Client: The target is an RNA-binding protein from Aureitalea marina.

Target sequence: MAKRKRSEQSMGDALNEILGKGPLSRGLDKVRVAEAWNAVMGPAIEKYTDRIYLENQTLYVSLSSSVLREELSYGREKIVRLLNEQLEKELVKELVLR

Starting minibinder: MSEVERFAEAFQRAAEGSPARFAEVAARAARRLNPEEWQAAFELLQDQDLSDENLRIFLRGWREKFLQ

In silico complex, binder last:
Amino acid sequence: MAKRKRSEQSMGDALNEILGKGPLSRGLDKVRVAEAWNAVMGPAIEKYTDRIYLENQTLYVSLSSSVLREELSYGREKIVRLLNEQLEKELVKELVLR
Amino acid sequence: MSEVERFAEAFQRAAEGSPARFAEVAARAARRLNPEEWQAAFELLQDQDLSDENLRIFLRGWREKFLQ
Repeated sequence: MAKRKRSEQSMGDALNEILGKGPLSRGLDKVRVAEAWNAVMGPAIEKYTDRIYLENQTLYVSLSSSVLREELSYGREKIVRLLNEQLEKELVKELVLR
Repeated sequence: MSEVERFAEAFQRAAEGSPARFAEVAARAARRLNPEEWQAAFELLQDQDLSDENLRIFLRGWREKFLQ
């Protein structure tokens, strides 16, 4: 309130950061993570991806191929690093392949 | 035809034969394709119904190149 009008609408900016960017930022992060998975892993692996969602920095990925799940399990740590590099921020700490 | 396209076609043809033939193509691809080219070949094969054995052969080569 006290920060409005003086320059760049300080109260409006703060409110946007608390309300508009917080919940929307978390929603955008969930979308961005799914896009990062597809960009890093490619469309062929996307074809086997049934469900993907981010919960508390754990990325859960359901794969329709047990062969693919097994082969990716050997590279779980590397996949997390590649995803966070693509995202340019550390959104994922753990990958769970189901 | 590009090298990626030649390998994708070789994989497709080998998938109609034995897993040993498929593995021979994978061994050649491992010597010739960089990680990005292997990924591109995977994309060209995405409509192919690979057996589990052939898919494992392909993915192992892909993982060793891409995920190290």

Consultant: All structures and outcomes here are computed predictions, not measurements.

Client: The first mutant combines p.Asp47Glu and p.Asp52Gln. Binder Asp47 grazes target Lys47, and Asp52 rests against target Val67. What happens?

Consultant: Predicted affinity is lower than for the starting design, which remains the incumbent. Gln52 still meets Val67, while Glu47 has no lasting contact. The contacts offer little explanation, and neither mutation can be blamed alone.

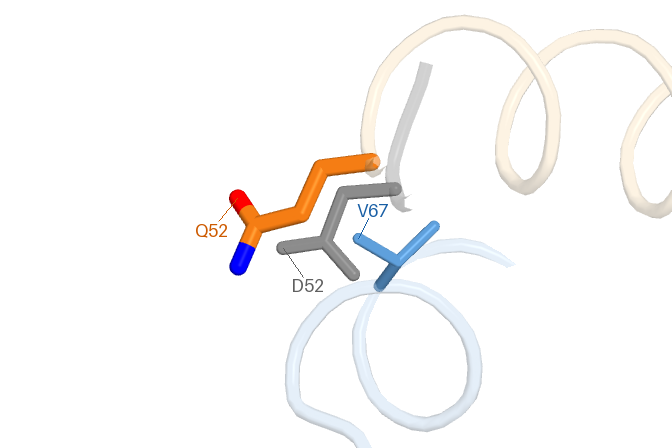
p.Asp52Gln beside target Val67, with the old side chain gray, the new one orange and target residues blue. In every panel, a dashed line is a polar contact in that particular model; the description keeps to bonds found in a majority of the models.

Client: What about p.Phe42Leu with p.Trp62Tyr? Phe42 lies against target Ala44 and Ile45, and Trp62 against target Met41, Ile45 and Leu72.

Consultant: The pair is predicted to destabilize the complex severely, and no reliable binding arrangement emerges. Both replacements are smaller, so they may leave this hydrophobic patch underfilled.

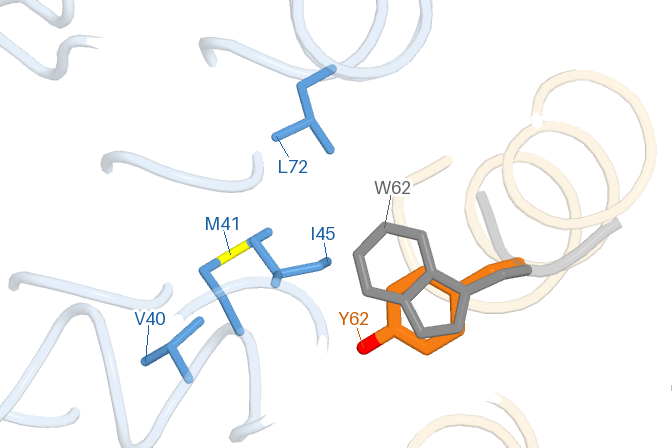
p.Trp62Tyr with target Val40, Met41, Ile45 and Leu72.

Client: And p.Arg63Glu? Arg63 forms a salt bridge with target Glu71, hydrogen-bonds to its backbone and leans on target Tyr74.

Consultant: Predicted affinity is far lower, and the binder's placement becomes uncertain. Glutamate cannot reproduce arginine's bonds, and would probably repel Glu71.

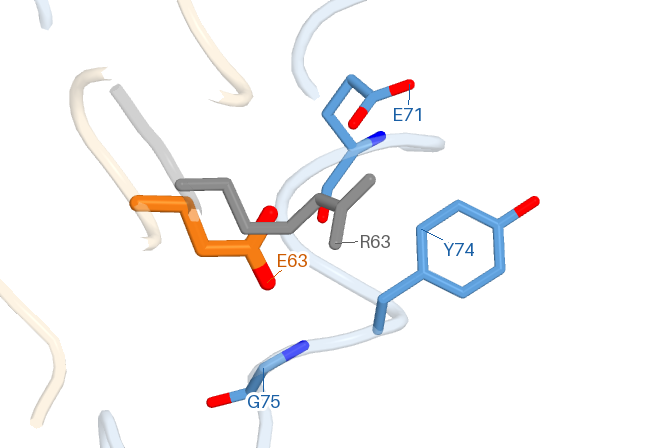
p.Arg63Glu with target Glu71, Tyr74 and Gly75.

Client: Suppose p.Phe42Leu, at the residue touching target Ala44 and Ile45, comes with p.Asn34Ser, in a loop without steady target contact.

Consultant: That is predicted to weaken binding. Leu42 keeps Ala44 but loses Ile45, a plausible cause, though the serine's effect is not separated. The milder loss suggests that Tyr62 contributes to the earlier pair's decline.

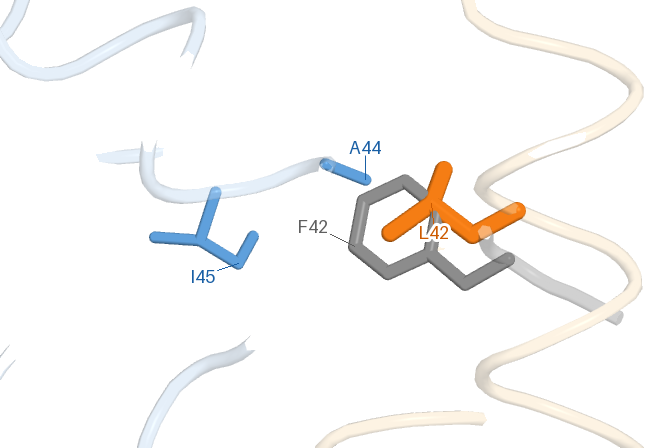
p.Phe42Leu with target Ala44 and Ile45.

Client: How does p.Arg63Leu fare, replacing the arginine that engages target Glu71 and Tyr74?

Consultant: It is predicted to weaken binding greatly, with no trustworthy docking. Leucine is neutral, so avoiding repulsion is apparently not enough. The site seems to need arginine's charge and hydrogen bonding.

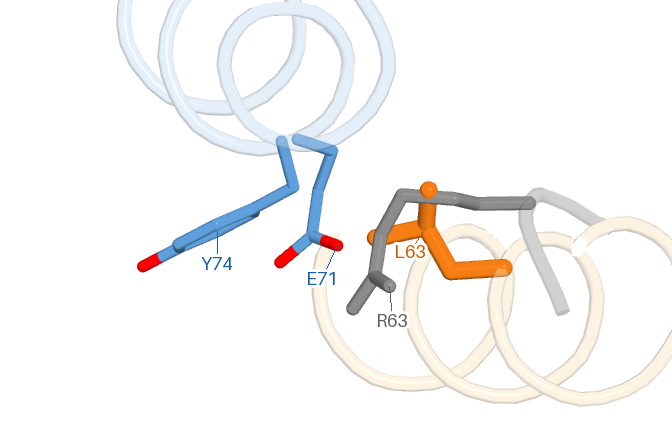
p.Arg63Leu laid onto the earlier design's pose, with target Glu71 and Tyr74.

Client: Next is p.Leu59Ile. Leu59 nestles against target Val67, Leu68 and Glu71.

Consultant: The swap is predicted to destabilize the complex. Ile59 loses Val67, and binder Trp62 loses target Leu72, although the binder's tail gains contacts with target Lys78 and Leu82. Branching closer to the backbone probably fits this surface less well.

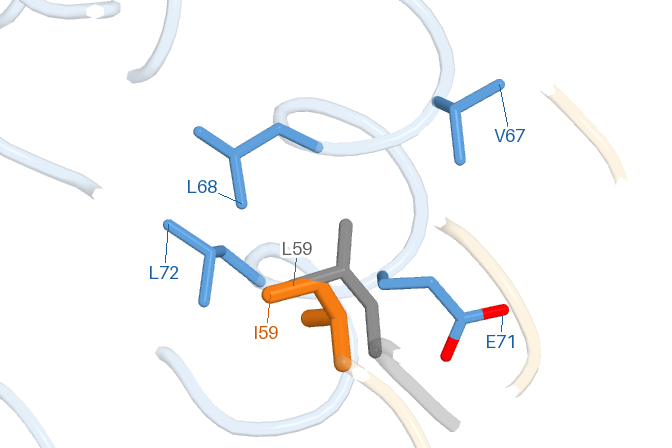
p.Leu59Ile with target Val67, Leu68, Glu71 and Leu72.

Client: What does p.Asp52Tyr do, where the aspartate touches target Val67?

Consultant: Predicted affinity falls sharply, and the modelled arrangement is unreliable. The ring may be too bulky, or the site may favor a short acid, which would also fit the Gln52 result.

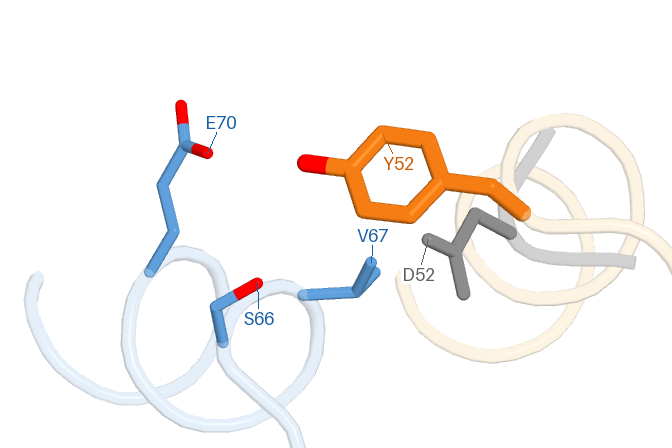
p.Asp52Tyr with target Ser66, Val67 and Glu70.

Client: Now p.Glu3Lys with p.Phe66Asn. Glu3 makes no steady target contact, and Phe66 only brushes target Val40 and Leu82.

Consultant: This mutant is predicted to strengthen binding and becomes the incumbent, carrying both mutations forward. Lys3 stays off the interface and Asn66 just skims Leu82, so the contacts do not explain the gain or show which mutation supplies it.

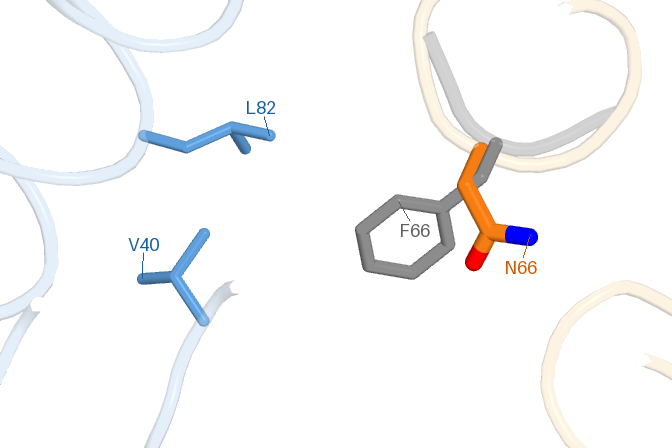
p.Phe66Asn with target Val40 and Leu82.

Client: What of p.Arg56Tyr with p.Leu67Ile? Arg56 touches target Val67 and pairs with target Glu70, while binder Leu67 sits against target Lys78 and Ile79.

Consultant: Together they are predicted to destabilize the complex greatly, leaving the binder without a credible position. Losing the positive charge beside Glu70 is a plausible cause, but isoleucine's different shape could also matter.

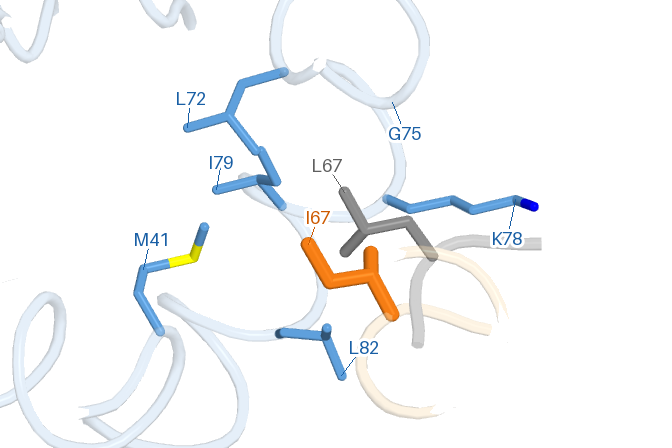
p.Leu67Ile with target Met41, Leu72, Gly75, Lys78, Ile79 and Leu82.

Client: And p.Gln46Val? Gln46 touches target Ala44, and its backbone hydrogen-bonds to target Lys47.

Consultant: Predicted affinity is much higher, making this the incumbent. Val46 fits against target Ala44, Lys47 and Tyr48, and binder Phe42 now reaches Tyr48 too. A compact nonpolar side chain seems to let the hydrophobic surfaces close together.

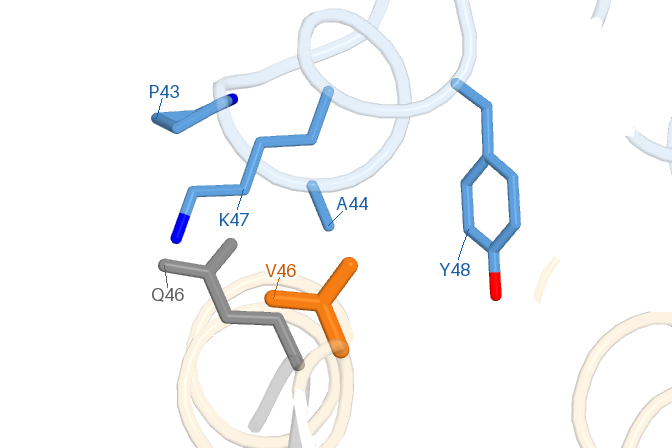
p.Gln46Val with target Pro43, Ala44, Lys47 and Tyr48.

Client: Then comes p.Gln39Leu. Gln39 hydrogen-bonds to the backbone of target Met41.

Consultant: The change is predicted to weaken binding substantially. Leu39 touches Met41, and binder Leu67 picks up target Gly75, but leucine's side chain cannot form the hydrogen bond. That bond probably matters more than the added packing.

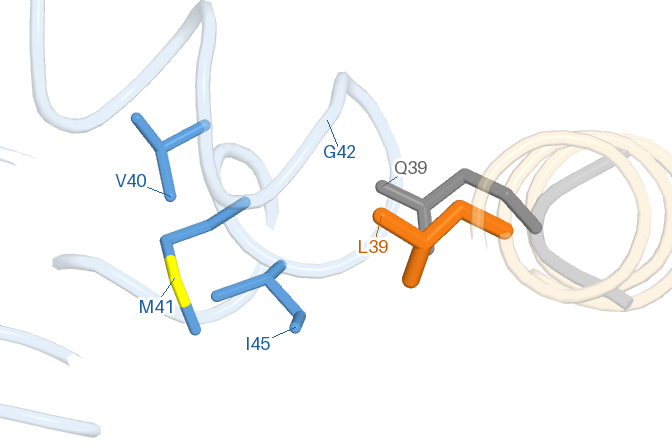
p.Gln39Leu with target Val40, Met41, Gly42 and Ile45.

Client: How about p.Glu43Ala with p.Val46Ile? Glu43 rests on target Pro43, and Val46 on target Ala44, Lys47 and Tyr48.

Consultant: Predicted affinity is lower. Ile46 keeps valine's partners, but Ala43 scarcely reaches Pro43 and Ala44, and binder Gln39 loses its bond to target Met41. Either the shortened side chain or the enlarged one could be shifting the helix.

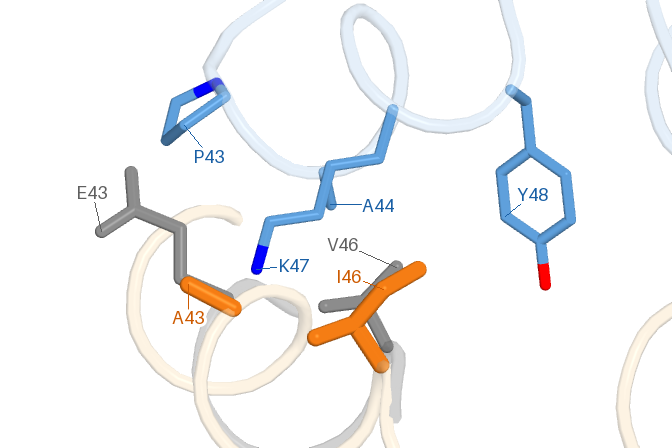
p.Val46Ile and p.Glu43Ala with target Pro43, Ala44, Lys47 and Tyr48.

Client: Consider p.Val46Gln with p.Leu55Tyr. Val46 has those same partners, and Leu55 touches target Val67.

Consultant: This is predicted to destabilize the complex markedly. Tyr55 hydrogen-bonds to the backbone of target Ala44 and meets Tyr48, Val67 and Leu68. However, Gln46 keeps only a backbone bond to Lys47, binder Phe42 loses Ile45 and Tyr48, and binder Asp47 loses a salt bridge to Lys47. Undoing the valine could explain much of this, leaving tyrosine's own effect unclear.

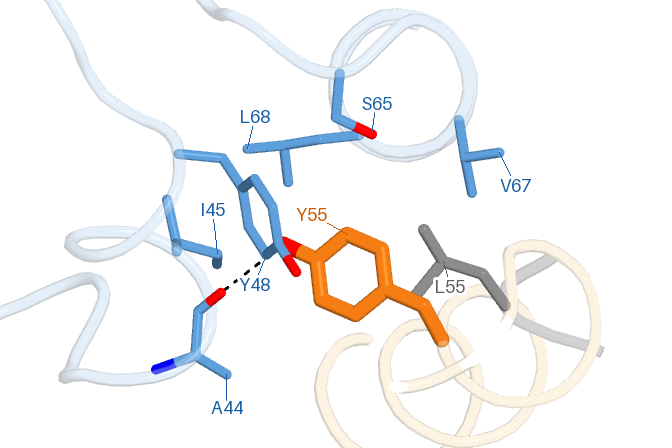
p.Leu55Tyr with target Ala44, Ile45, Tyr48, Ser65, Val67 and Leu68.

Client: What follows from p.Trp62Met, replacing the ring against target Met41, Ile45 and Leu72?

Consultant: A large drop in predicted affinity. Met62 makes no lasting target contact, and binder Val46, Leu59 and Arg63 each lose an interaction, though Glu43 gains a hold on target Ala44. Tryptophan's broad ring appears to brace the surrounding interface.

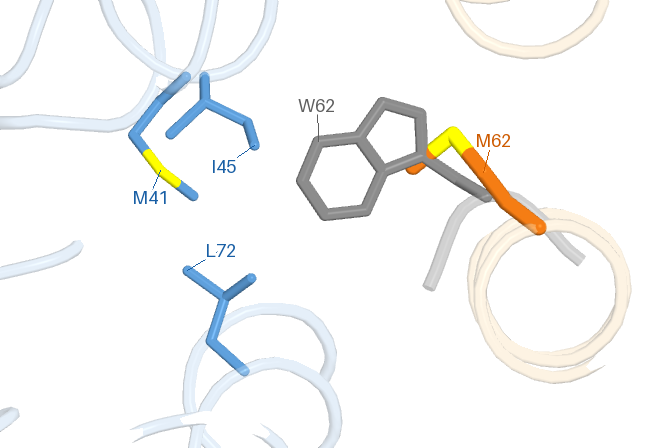
p.Trp62Met with target Met41, Ile45 and Leu72.

Client: And p.Glu43Asn with p.Asn66Phe? Glu43 lies on target Pro43, and Asn66 skims target Leu82.

Consultant: They are predicted to weaken binding greatly. Asn43 keeps Pro43 and bonds to the backbone of target Ala44, while Phe66 settles against target Val40 and Leu82. Yet binder Phe42 and Val46 both lose target Tyr48, and the Asp47 salt bridge goes. Either mutation might draw the binder away from that better fit.

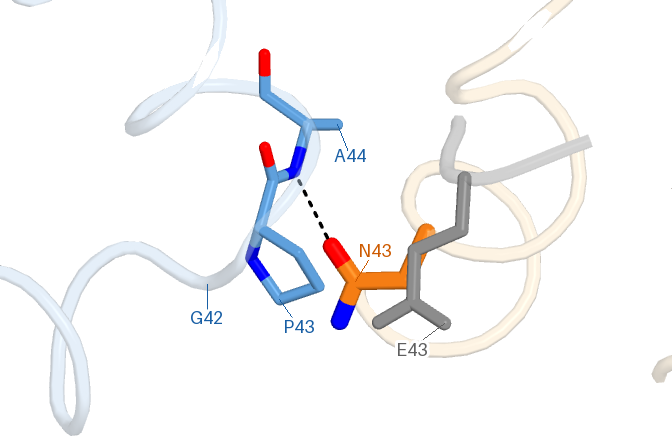
p.Glu43Asn with target Gly42, Pro43 and Ala44.

Client: What does p.Arg63Leu do in the present incumbent, where Arg63 still engages target Glu71 and Tyr74?

Consultant: Again predicted affinity is far lower. Leu63 touches Glu71 without polar bonds, and binder Trp62 loses target Leu72. Binder Arg56 gains a salt bridge to Glu71, but apparently cannot compensate.

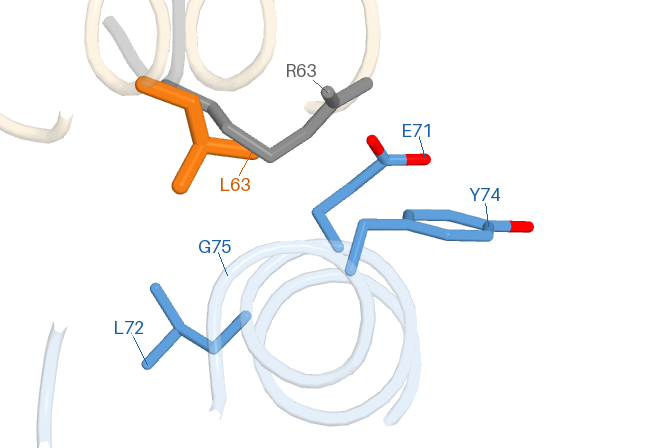
p.Arg63Leu with target Glu71, Leu72, Tyr74 and Gly75.

Client: Next, p.Asp52Leu with p.Arg56Met. Both original residues touch target Val67, and Arg56 also meets target Glu71 and pairs with Glu70.

Consultant: The combination is predicted to destabilize the complex severely, with no dependable bound structure. Nonpolar replacements probably suit this acidic edge poorly, though their separate effects are unknown.

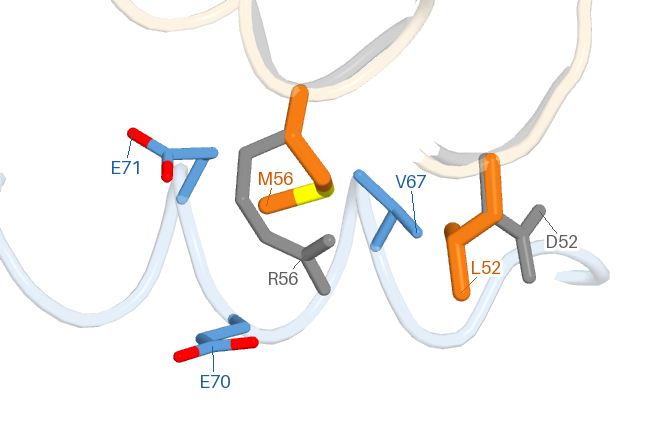
p.Arg56Met and p.Asp52Leu laid onto the earlier design's pose, with target Val67, Glu70 and Glu71.

Client: What about p.Gly17Gln with p.Gln39His? Gly17 has no steady target contact, and Gln39 bonds to the backbone of target Met41.

Consultant: These are predicted to stabilize the complex, and both enter the incumbent. His39 keeps the hydrogen bond while also pressing against Met41, and binder Arg56 gains a salt bridge to target Glu71. Histidine may combine what glutamine and leucine each offer, although Gln17, off the interface, could help by steadying its helix.

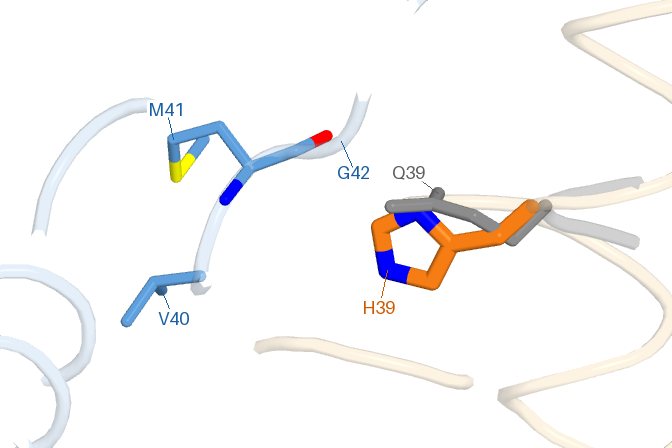
p.Gln39His with target Val40, Met41 and Gly42.

Client: And p.Leu55Phe, at the leucine touching target Val67?

Consultant: Predicted affinity is essentially unchanged, so the incumbent stays. Phe55 keeps Val67 and adds target Tyr48, but binder Arg56 loses its bridge to target Glu71. The effects may cancel.

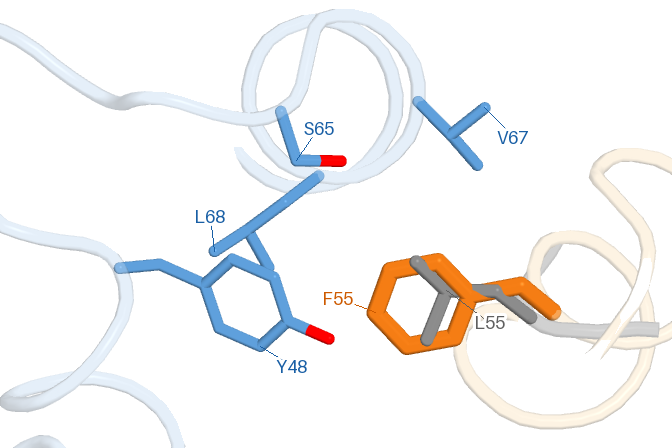
p.Leu55Phe with target Tyr48, Ser65, Val67 and Leu68.

Client: Which design is best overall?

Consultant: The one carrying p.Glu3Lys, p.Gly17Gln, p.Gln39His, p.Gln46Val and p.Phe66Asn. Its interface is confidently modelled, and its predicted affinity is far higher than the starting design's.

Final sequence: MSKVERFAEAFQRAAEQSPARFAEVAARAARRLNPEEWHAAFELLVDQDLSDENLRIFLRGWREKNLQ

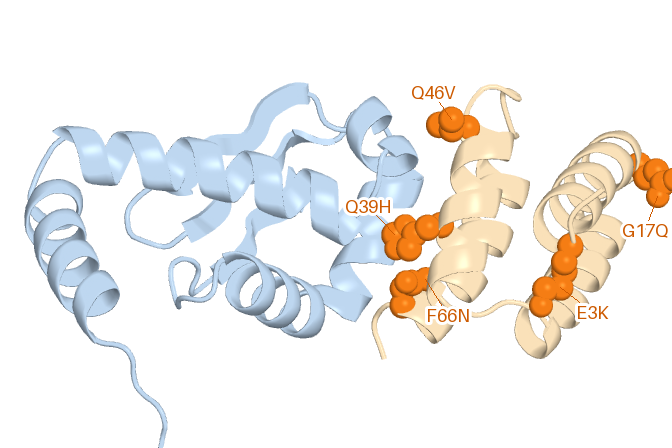
The final complex, with the target pale blue, the binder pale orange and side chains that differ from the start as orange spheres.

Client: So what does this target want from a binder?

Consultant: The predictions favor a hydrophobic center with polar anchors. Binder Trp62 and probably Phe42 supply large rings around target Ile45, Leu59 fits against target Val67 and Leu68, and position 46 prefers compact valine beside target Ala44 and Lys47. Position 39 needs a hydrogen-bond donor, histidine or glutamine, for the backbone of target Met41. Arg63 should face target Glu71, and Asp52 is best kept. Arg56, facing target Glu70 and Glu71, also looks worth keeping, as do Glu43 and Leu67, though these only change in paired mutants. Position 55 accepts leucine or phenylalanine.

The predictions argue against shrinking the central rings, isoleucine at 59, tyrosine at 52, and replacing the polar anchors with nonpolar side chains. They also suggest that new contacts at the rim help little when the packing around target Ile45 and Tyr48 is lost.